# Nanobody design against a Lentimicrobiaceae ATPase

An arginine on a surface loop, with its long, positively charged side chain, is the landmark of this site on an ATPase from a Lentimicrobiaceae bacterium. Nearby helices contribute aromatic, aliphatic and acidic residues.

Target sequence: MFKVAITGPESTGKSTLAEKLAHHYKTDFVPEYSRTYLENFEGRYTEDDVVEIAKGQHNLILEEERKLSAKTQQVTSLLIADTEIVVCKIWVEYVFKHSNTIIDEILKQQDFDLYLLCDIDLPWTYDPLRENPNIEERKELFEIYRNTLEQMKVPFEIVSGDNEVRVNNAIKVIEKYRHE

Starting nanobody: QVQLQESGGGLVQAGGSLRLSCAASERTFRLAEMGWFRQGPGKEREFAAAIQAFFGTAYYADSVKGRFTISRDNDKNTVYLQMNSLKPDDTAVYYCAAAEVPVSVGTDLESEYDYWGQGTQVTVSS

A model of the two together, with the target as the first chain:
Amino acid sequence: MFKVAITGPESTGKSTLAEKLAHHYKTDFVPEYSRTYLENFEGRYTEDDVVEIAKGQHNLILEEERKLSAKTQQVTSLLIADTEIVVCKIWVEYVFKHSNTIIDEILKQQDFDLYLLCDIDLPWTYDPLRENPNIEERKELFEIYRNTLEQMKVPFEIVSGDNEVRVNNAIKVIEKYRHE
Amino acid sequence: QVQLQESGGGLVQAGGSLRLSCAASERTFRLAEMGWFRQGPGKEREFAAAIQAFFGTAYYADSVKGRFTISRDNDKNTVYLQMNSLKPDDTAVYYCAAAEVPVSVGTDLESEYDYWGQGTQVTVSS
Repeated sequence: MFKVAITGPESTGKSTLAEKLAHHYKTDFVPEYSRTYLENFEGRYTEDDVVEIAKGQHNLILEEERKLSAKTQQVTSLLIADTEIVVCKIWVEYVFKHSNTIIDEILKQQDFDLYLLCDIDLPWTYDPLRENPNIEERKELFEIYRNTLEQMKVPFEIVSGDNEVRVNNAIKVIEKYRHE
Repeated sequence: QVQLQESGGGLVQAGGSLRLSCAASERTFRLAEMGWFRQGPGKEREFAAAIQAFFGTAYYADSVKGRFTISRDNDKNTVYLQMNSLKPDDTAVYYCAAAEVPVSVGTDLESEYDYWGQGTQVTVSS
């Protein structure tokens, strides 16, 4: 089994990429658990809720792994996850201004073969004379994701481009790593 | 320093709709919460709605739940308050507010918010 995580800042097309990759490989993907958890949420979420989201996301990934492993001749089976525990780690540290031991312990159990870090697609709209606060925020978050993946010493590749270009680049990278 | 600027207020007939906007200045990416308070004639300022950072979980005062919707556009550093089925009792100055750290629910909710806009008037006629 080859396990791929799609990660990165908000509004970078993670869920769209996950869905299109799952379609291409004729499989399902593990959805982002935070959406399910927060959909009917009442009141303010707390740090404890982010911990529960991390546990839920991890359990969904393990459940999909078990499901895929139960099939015979799964030599080339592919698990695709729309987000994983790095998102929860960055979430807690970025919003709550400190680390969370439970999330960090869950992250140590994570064993993806490849992380796809979704790029912020700014090159043709970038103008150094016109600073956009959202652009700078996305750049900062992207660098936090990249540095986190580097410190984890996991295989990752940045996926860039718009819709179809991004999907094709992701496929090329997945096939490269699958056949090593 | 974060600066907040409200817009979209005005006069509307009862049963009508209005959309408020709050544009934040350059450093919204570290704000834990943004929201709306309102102050009606002769009343204390009260909480209306808020949205939390990172994943935009919305939360509402009982008096507006089901009629008002708060949303966030991270690309524009802007928070919106969509107000539907407006009543004369919704007449107030509406203030945008933001908290730099997560808000603790206590006896003085307003003190948890660090940044405030100047307010925009909403008047709902009978």

All structures and effects described here came from calculation, and none was measured in the laboratory. Residues are numbered sequentially along each chain, without an antibody numbering scheme.

At the outset, the nanobody's E33 and Y113 engaged that arginine, target R44, while its CDR2 loop lay against target Y45 and W91. Each candidate was made from, and compared with, the current lead, initially the starting nanobody.

## 1. V105→S

V105→S in CDR3 was predicted to leave binding essentially unchanged. Valine only grazed target R44, and the smaller, polar serine did the same, suggesting that little depended on this side chain. The substitution was not kept.

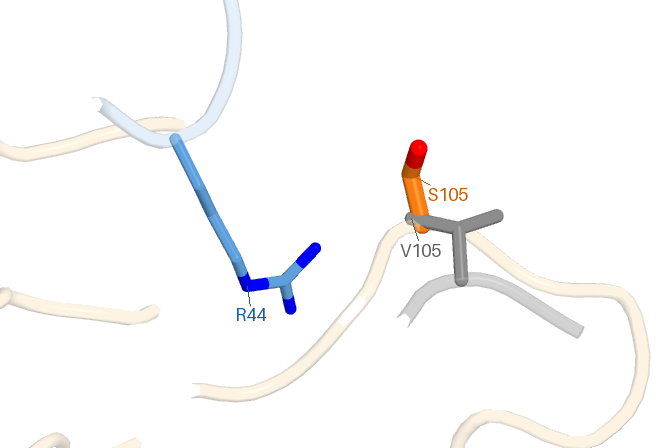
V105→S near target R44, with the old side chain gray, the new one orange and target residues blue. Throughout, dashed lines are the polar contacts of just the one model drawn; the discussion ignores those that don't recur across predictions.

## 2. F29→L, Y59→N and E100→I

Together, F29→L, Y59→N and E100→I were predicted to diminish binding. F29 in CDR1 had rested against target Y94 and E137, Y59 in CDR2 against G43 and R44, and E100 in CDR3 had just reached K97. Losing aromatic surface may have mattered, but the candidate could not be placed reliably and the effects could not be separated.

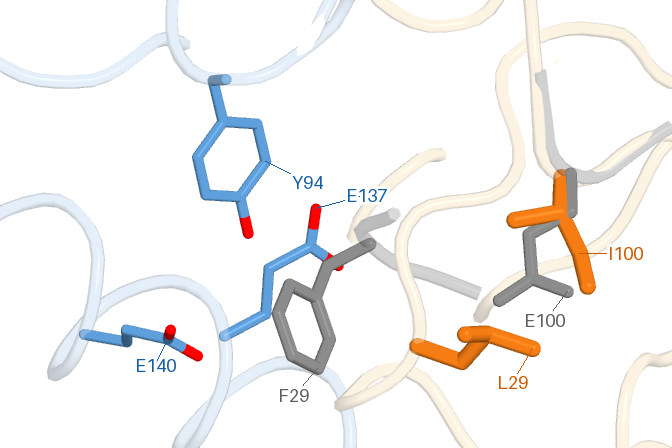
F29→L and E100→I laid onto the earlier pose, with target Y94, E137 and E140.

## 3. Q52→I

Q52→I in CDR2 diminished predicted binding. Glutamine had lain against target R44 and Y45 and hydrogen-bonded to the Y45 backbone. Isoleucine's branched hydrocarbon cannot make that bond, a likely reason for the loss, although the modelled complex was too uncertain to confirm it.

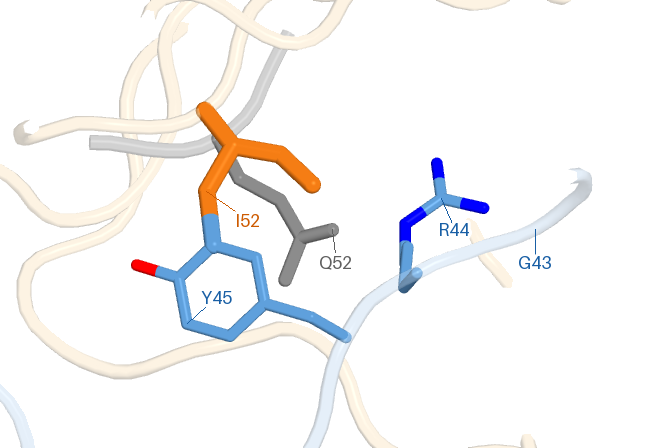
Q52→I beside target G43, R44 and Y45.

## 4. E26→D and Y59→T

Binding was also predicted to diminish with E26→D and Y59→T, which gave no dependable model. E26 in CDR1 had no consistent partner, whereas Y59 covered target G43 and R44. Shortening the tyrosine was therefore the likelier cause, though neither substitution was tested alone.

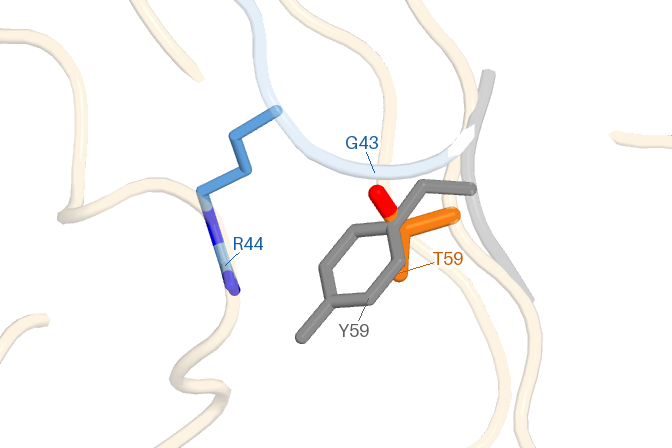
Y59→T laid onto the earlier pose, with target G43 and R44.

## 5. R30→Y, E33→Y and F55→I

R30→Y, E33→Y and F55→I were predicted to diminish binding sharply. In CDR1, R30 had hydrogen-bonded through its backbone to target K97, and E33 had formed a salt bridge with R44. F55 in CDR2 had touched target E32, S34, L38 and W91. Losing the salt bridge was a plausible cause, but the candidate's placement was unresolved.

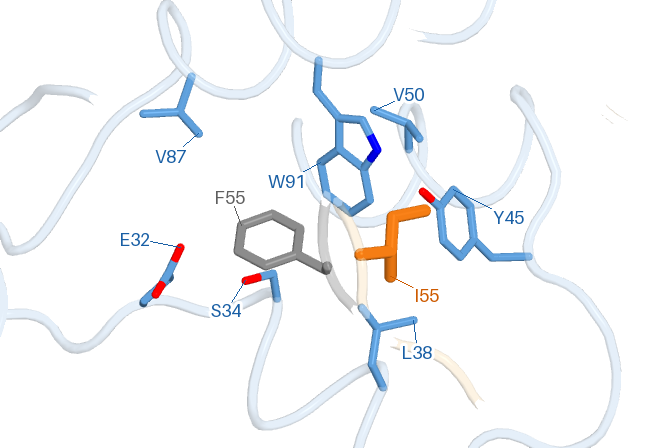
F55→I laid onto the earlier pose, with target residues including E32, S34, L38 and W91.

## 6. F29→I

F29→I made no appreciable difference to predicted binding. The ring's contact with target Y94 and E137 dwindled to a light touch on E137, while binder F54 gained contact with target V87. The ring at position 29 seemed dispensable in this pose. The starting nanobody remained the current lead.

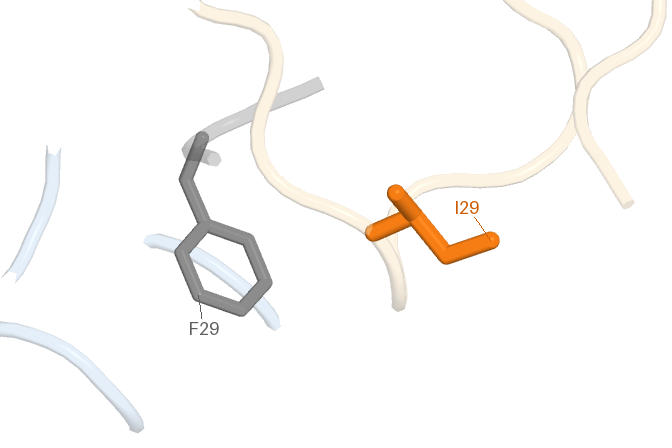
F29→I with the old binder laid onto the new pose and no target residue close enough to draw.

## 7. E33→F and Y113→K

A steep drop in binding was predicted for E33→F with Y113→K. Both original residues had engaged target R44, E33 by a salt bridge and Y113 in CDR3 by a hydrogen bond. No trustworthy complex emerged, but removing an acid and adding a positive charge near an arginine would be expected to work against binding.

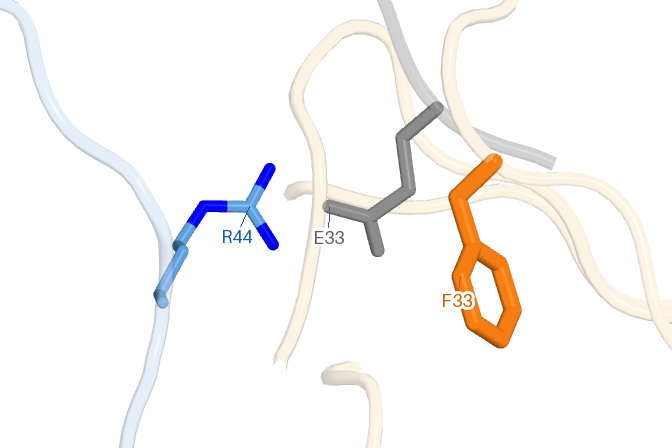
E33→F beside target R44.

## 8. F55→H and P102→E

Pairing F55→H with P102→E was predicted to diminish binding. F55 had nestled against target L38, W91 and their neighbours, and P102 in CDR3 against F96. Both replacements brought polar groups to hydrophobic contacts, but without a settled pose neither could be singled out.

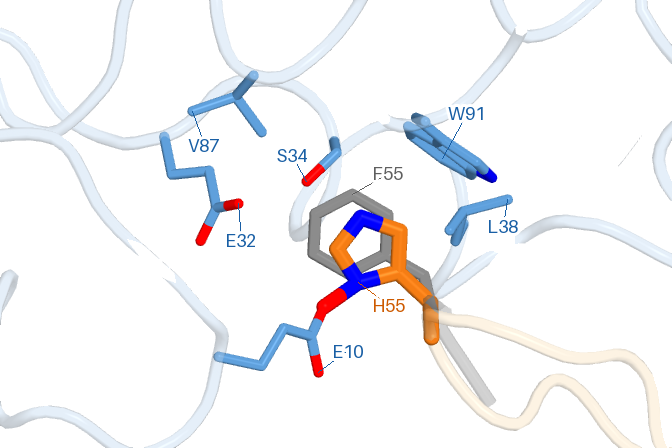
F55→H among target E10, E32, S34, L38, V87 and W91.

## 9. R30→S

With R30→S, predicted binding held roughly steady. The backbone hydrogen bond to target K97 gave way to faint contact with Y94 and K97, and binder Y113 lost its hydrogen bond to R44. Neither bond appeared essential. The substitution was not carried forward.

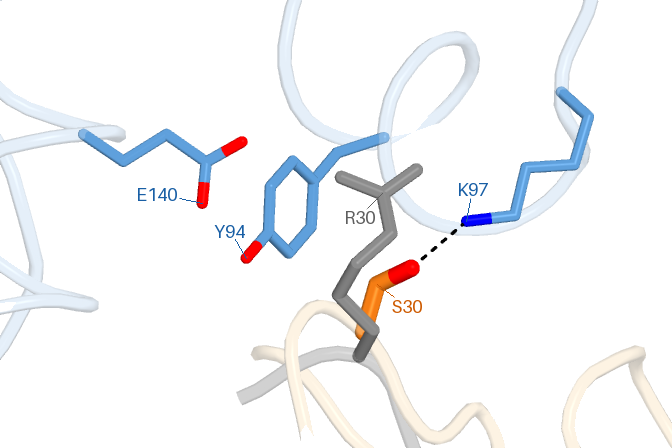
R30→S near target Y94, K97 and E140.

## 10. F54→I

F54→I in CDR2 was predicted to diminish binding greatly. Phenylalanine had occupied a hydrophobic patch formed by target I90, W91, Y94 and V95, and the isoleucine candidate found no convincing placement. Since both side chains are nonpolar, the patch probably needed the ring's size and flat shape.

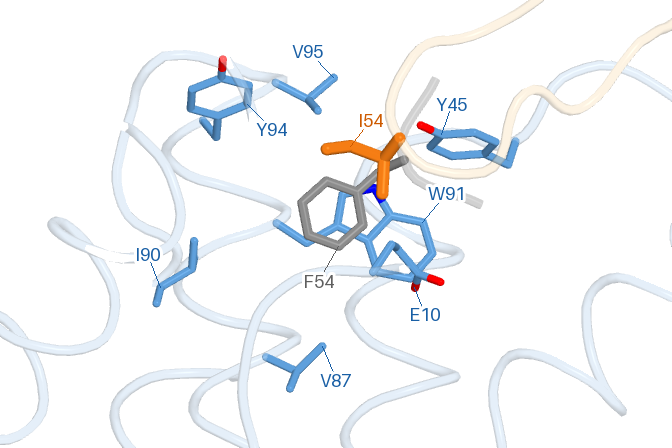
F54→I at the target patch around I90, W91, Y94 and V95.

## 11. P102→G

P102→G was predicted to boost binding, and this candidate became the current lead. Proline had leaned on target F96, whereas glycine made a backbone-to-backbone hydrogen bond with V95. Glycine's flexibility and its amide hydrogen, which proline lacks, may have allowed that approach.

The pose also moved. Binder A32 met target V95, F55 reached E10, and framework R72 formed a salt bridge with E137, while Y113 lost its bond to R44.

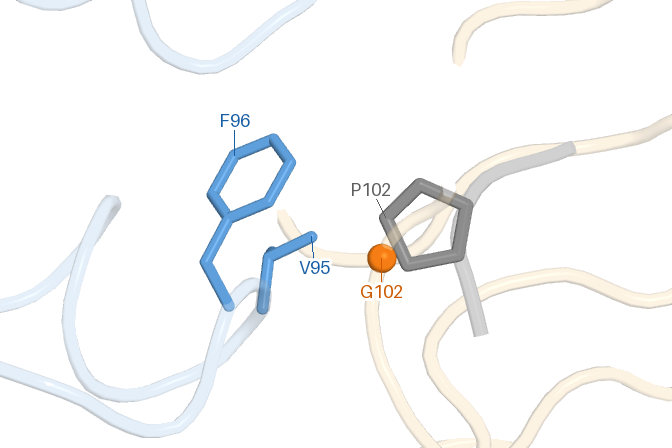
P102→G beside target V95 and F96.

## 12. F29→L, G102→H and L109→I

Combining F29→L, G102→H and L109→I heavily diminished predicted binding. In the current lead, F29 lay along target E136, E137 and E140, its backbone bonded to Y94, while L109 in CDR3 only skimmed R44. Histidine may have crowded the close approach of G102 to target V95, but the model was too uncertain to assign a cause.

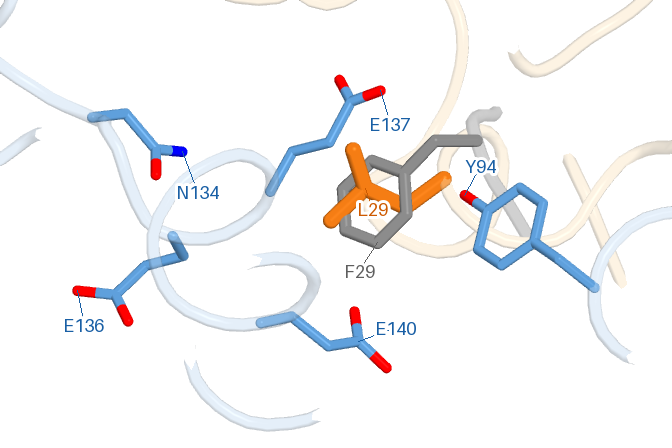
F29→L near target Y94, N134, E136, E137 and E140.

## 13. G102→R and L109→I

G102→R with L109→I was predicted to diminish binding. Position 109 stayed marginal to the interface. The new arginine contacted target R44, V95 and F96 and hydrogen-bonded to the Y45 backbone, but it gave up the backbone bond to V95 and put positive charge beside R44. Binder E112 gained a salt bridge to R44 as V103 lost contact there. The repulsion and lost bond probably outweighed the additions.

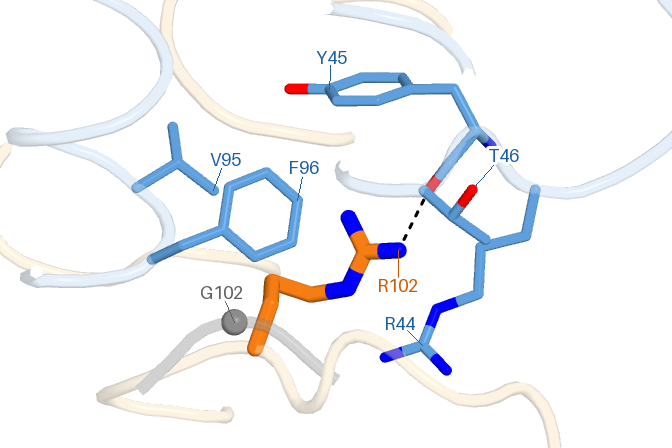
G102→R among target R44, Y45, T46, V95 and F96.

## 14. F55→L

Predicted binding was about the same after F55→L. Leucine retained contact with target E10 and W91 but let go of S34 and L38, while binder Y59 gained a hydrogen bond to R44. A smaller hydrophobic residue was evidently tolerated, though it was not adopted.

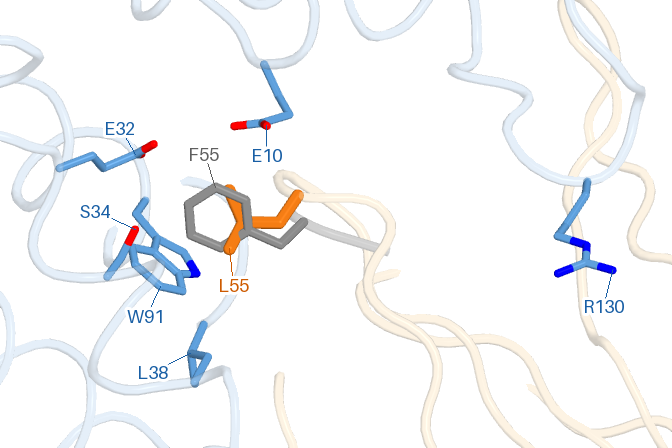
F55→L with target residues including E10, S34, L38 and W91.

## 15. F55→Y

A boost in binding was predicted for F55→Y, which was carried forward. Tyrosine preserved the ring's contacts with target E10, S34, L38 and W91 and added hydrogen bonds to E10, E32 and S34. Its hydroxyl seemed to suit the polar rim of this hydrophobic surface. Elsewhere, binder A32 parted from target V95, and R72 from E137.

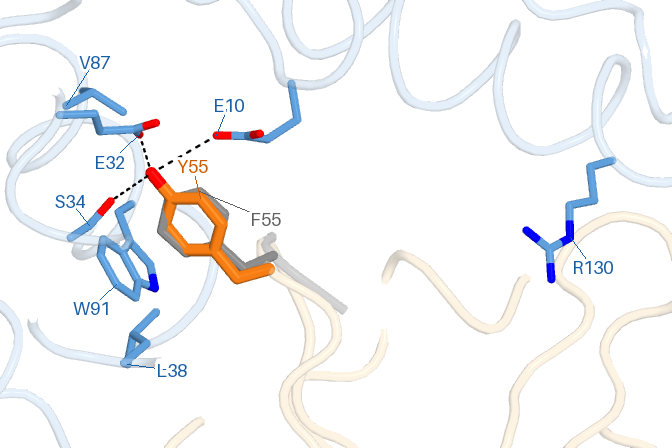
F55→Y with target residues including E10, E32, S34, L38 and W91.

## 16. Y55→I

Y55→I was predicted to have little effect on binding. Isoleucine touched only target L38 and W91, giving up the tyrosine's hydrogen bonds. The contacts did not explain this tolerance, which cautioned against crediting the preceding gain to those bonds alone. Tyrosine stayed in the current lead.

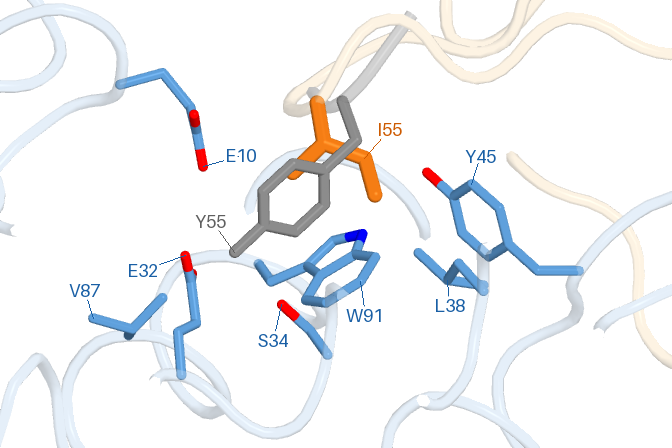
Y55→I with target residues including E32, S34, L38 and W91.

## 17. V103→S, V105→S and E112→D

The CDR3 substitutions V103→S, V105→S and E112→D were predicted to boost binding, and all were kept. Position 103 traded firm contact with target R44 for glancing contacts with R44, T46, E47 and F96, while position 105 stayed peripheral, near T46. Where E112 had lacked a stable partner, the shorter aspartate formed a salt bridge with R44. That pairing offered a plausible explanation, but it was never isolated.

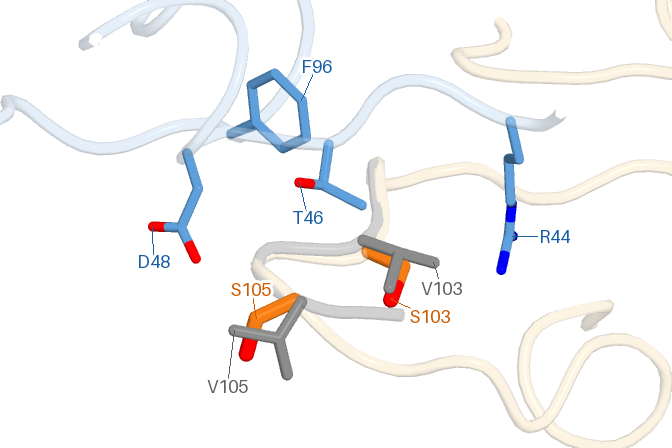
V103→S and V105→S near target R44, T46, D48 and F96.

## 18. T57→H and V101→K

T57→H in CDR2 and V101→K in CDR3 together boosted predicted binding and were retained. Threonine had touched target L38 and Y45; histidine lay against F41 and Y45 and hydrogen-bonded to the G43 backbone, as suits a polar ring. At position 101, lysine kept valine's contact with target K97 but lost F96.

Elsewhere, framework K65 formed a salt bridge with target E42, Y55 settled against E32, and the F29 backbone bonded to Y94, while F54 lost contact with V95. The gain could not be assigned to either substitution alone.

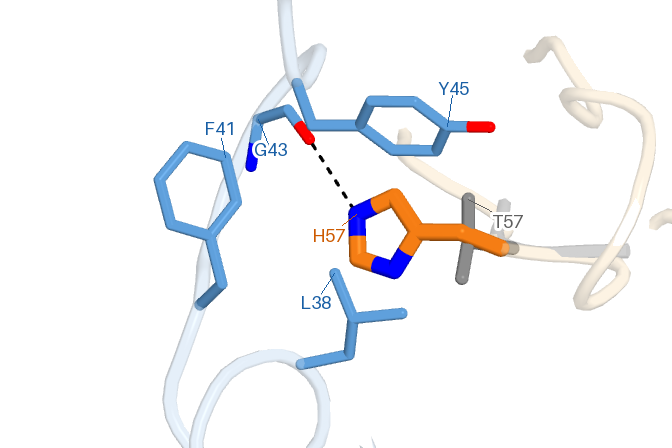
T57→H among target L38, F41, G43 and Y45.

## The resulting design

The last candidate was the best overall, with a confidently modelled interface and far stronger predicted binding than the start. It carried F55→Y, T57→H, V101→K, P102→G, V103→S, V105→S and E112→D.

Final nanobody: QVQLQESGGGLVQAGGSLRLSCAASERTFRLAEMGWFRQGPGKEREFAAAIQAFYGHAYYADSVKGRFTISRDNDKNTVYLQMNSLKPDDTAVYYCAAAEKGSSSGTDLESDYDYWGQGTQVTVSS

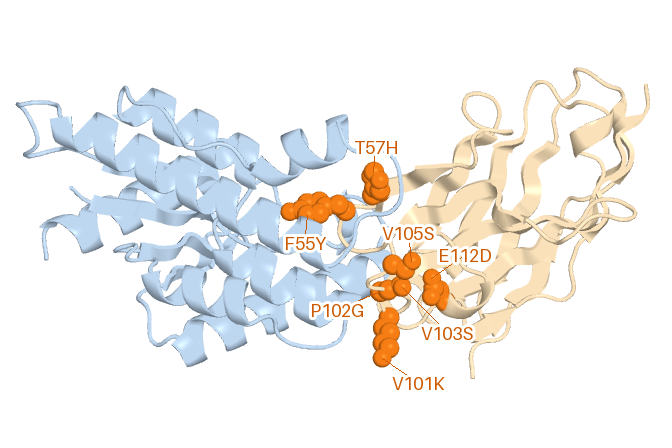
The final complex, with the target pale blue, the binder pale orange and side chains that differ from the start as orange spheres.

## What the target wants from a binder

The predictions favored phenylalanine at binder position 54, against target V87, I90, W91 and Y94, and glutamine at 52, bonded to the Y45 backbone. Isoleucine at either position diminished predicted binding. Glycine was preferred at 102, where the backbone met target V95.

Around target R44, the models favored acids at binder positions 33 and 112 and tyrosine at 59, with histidine at 57 beside target F41 and Y45. That evidence came from combined substitutions and was less certain. Position 55 suited tyrosine but tolerated leucine or isoleucine, and positions 29, 30 and 105 each accepted a smaller residue in the starting design.

The predictions argued against losing the ring at 54, the polar side chain at 52 or the acid at 33, and, more tentatively, against shortening Y59, putting bulk at 102 or bringing positive charge close to target R44.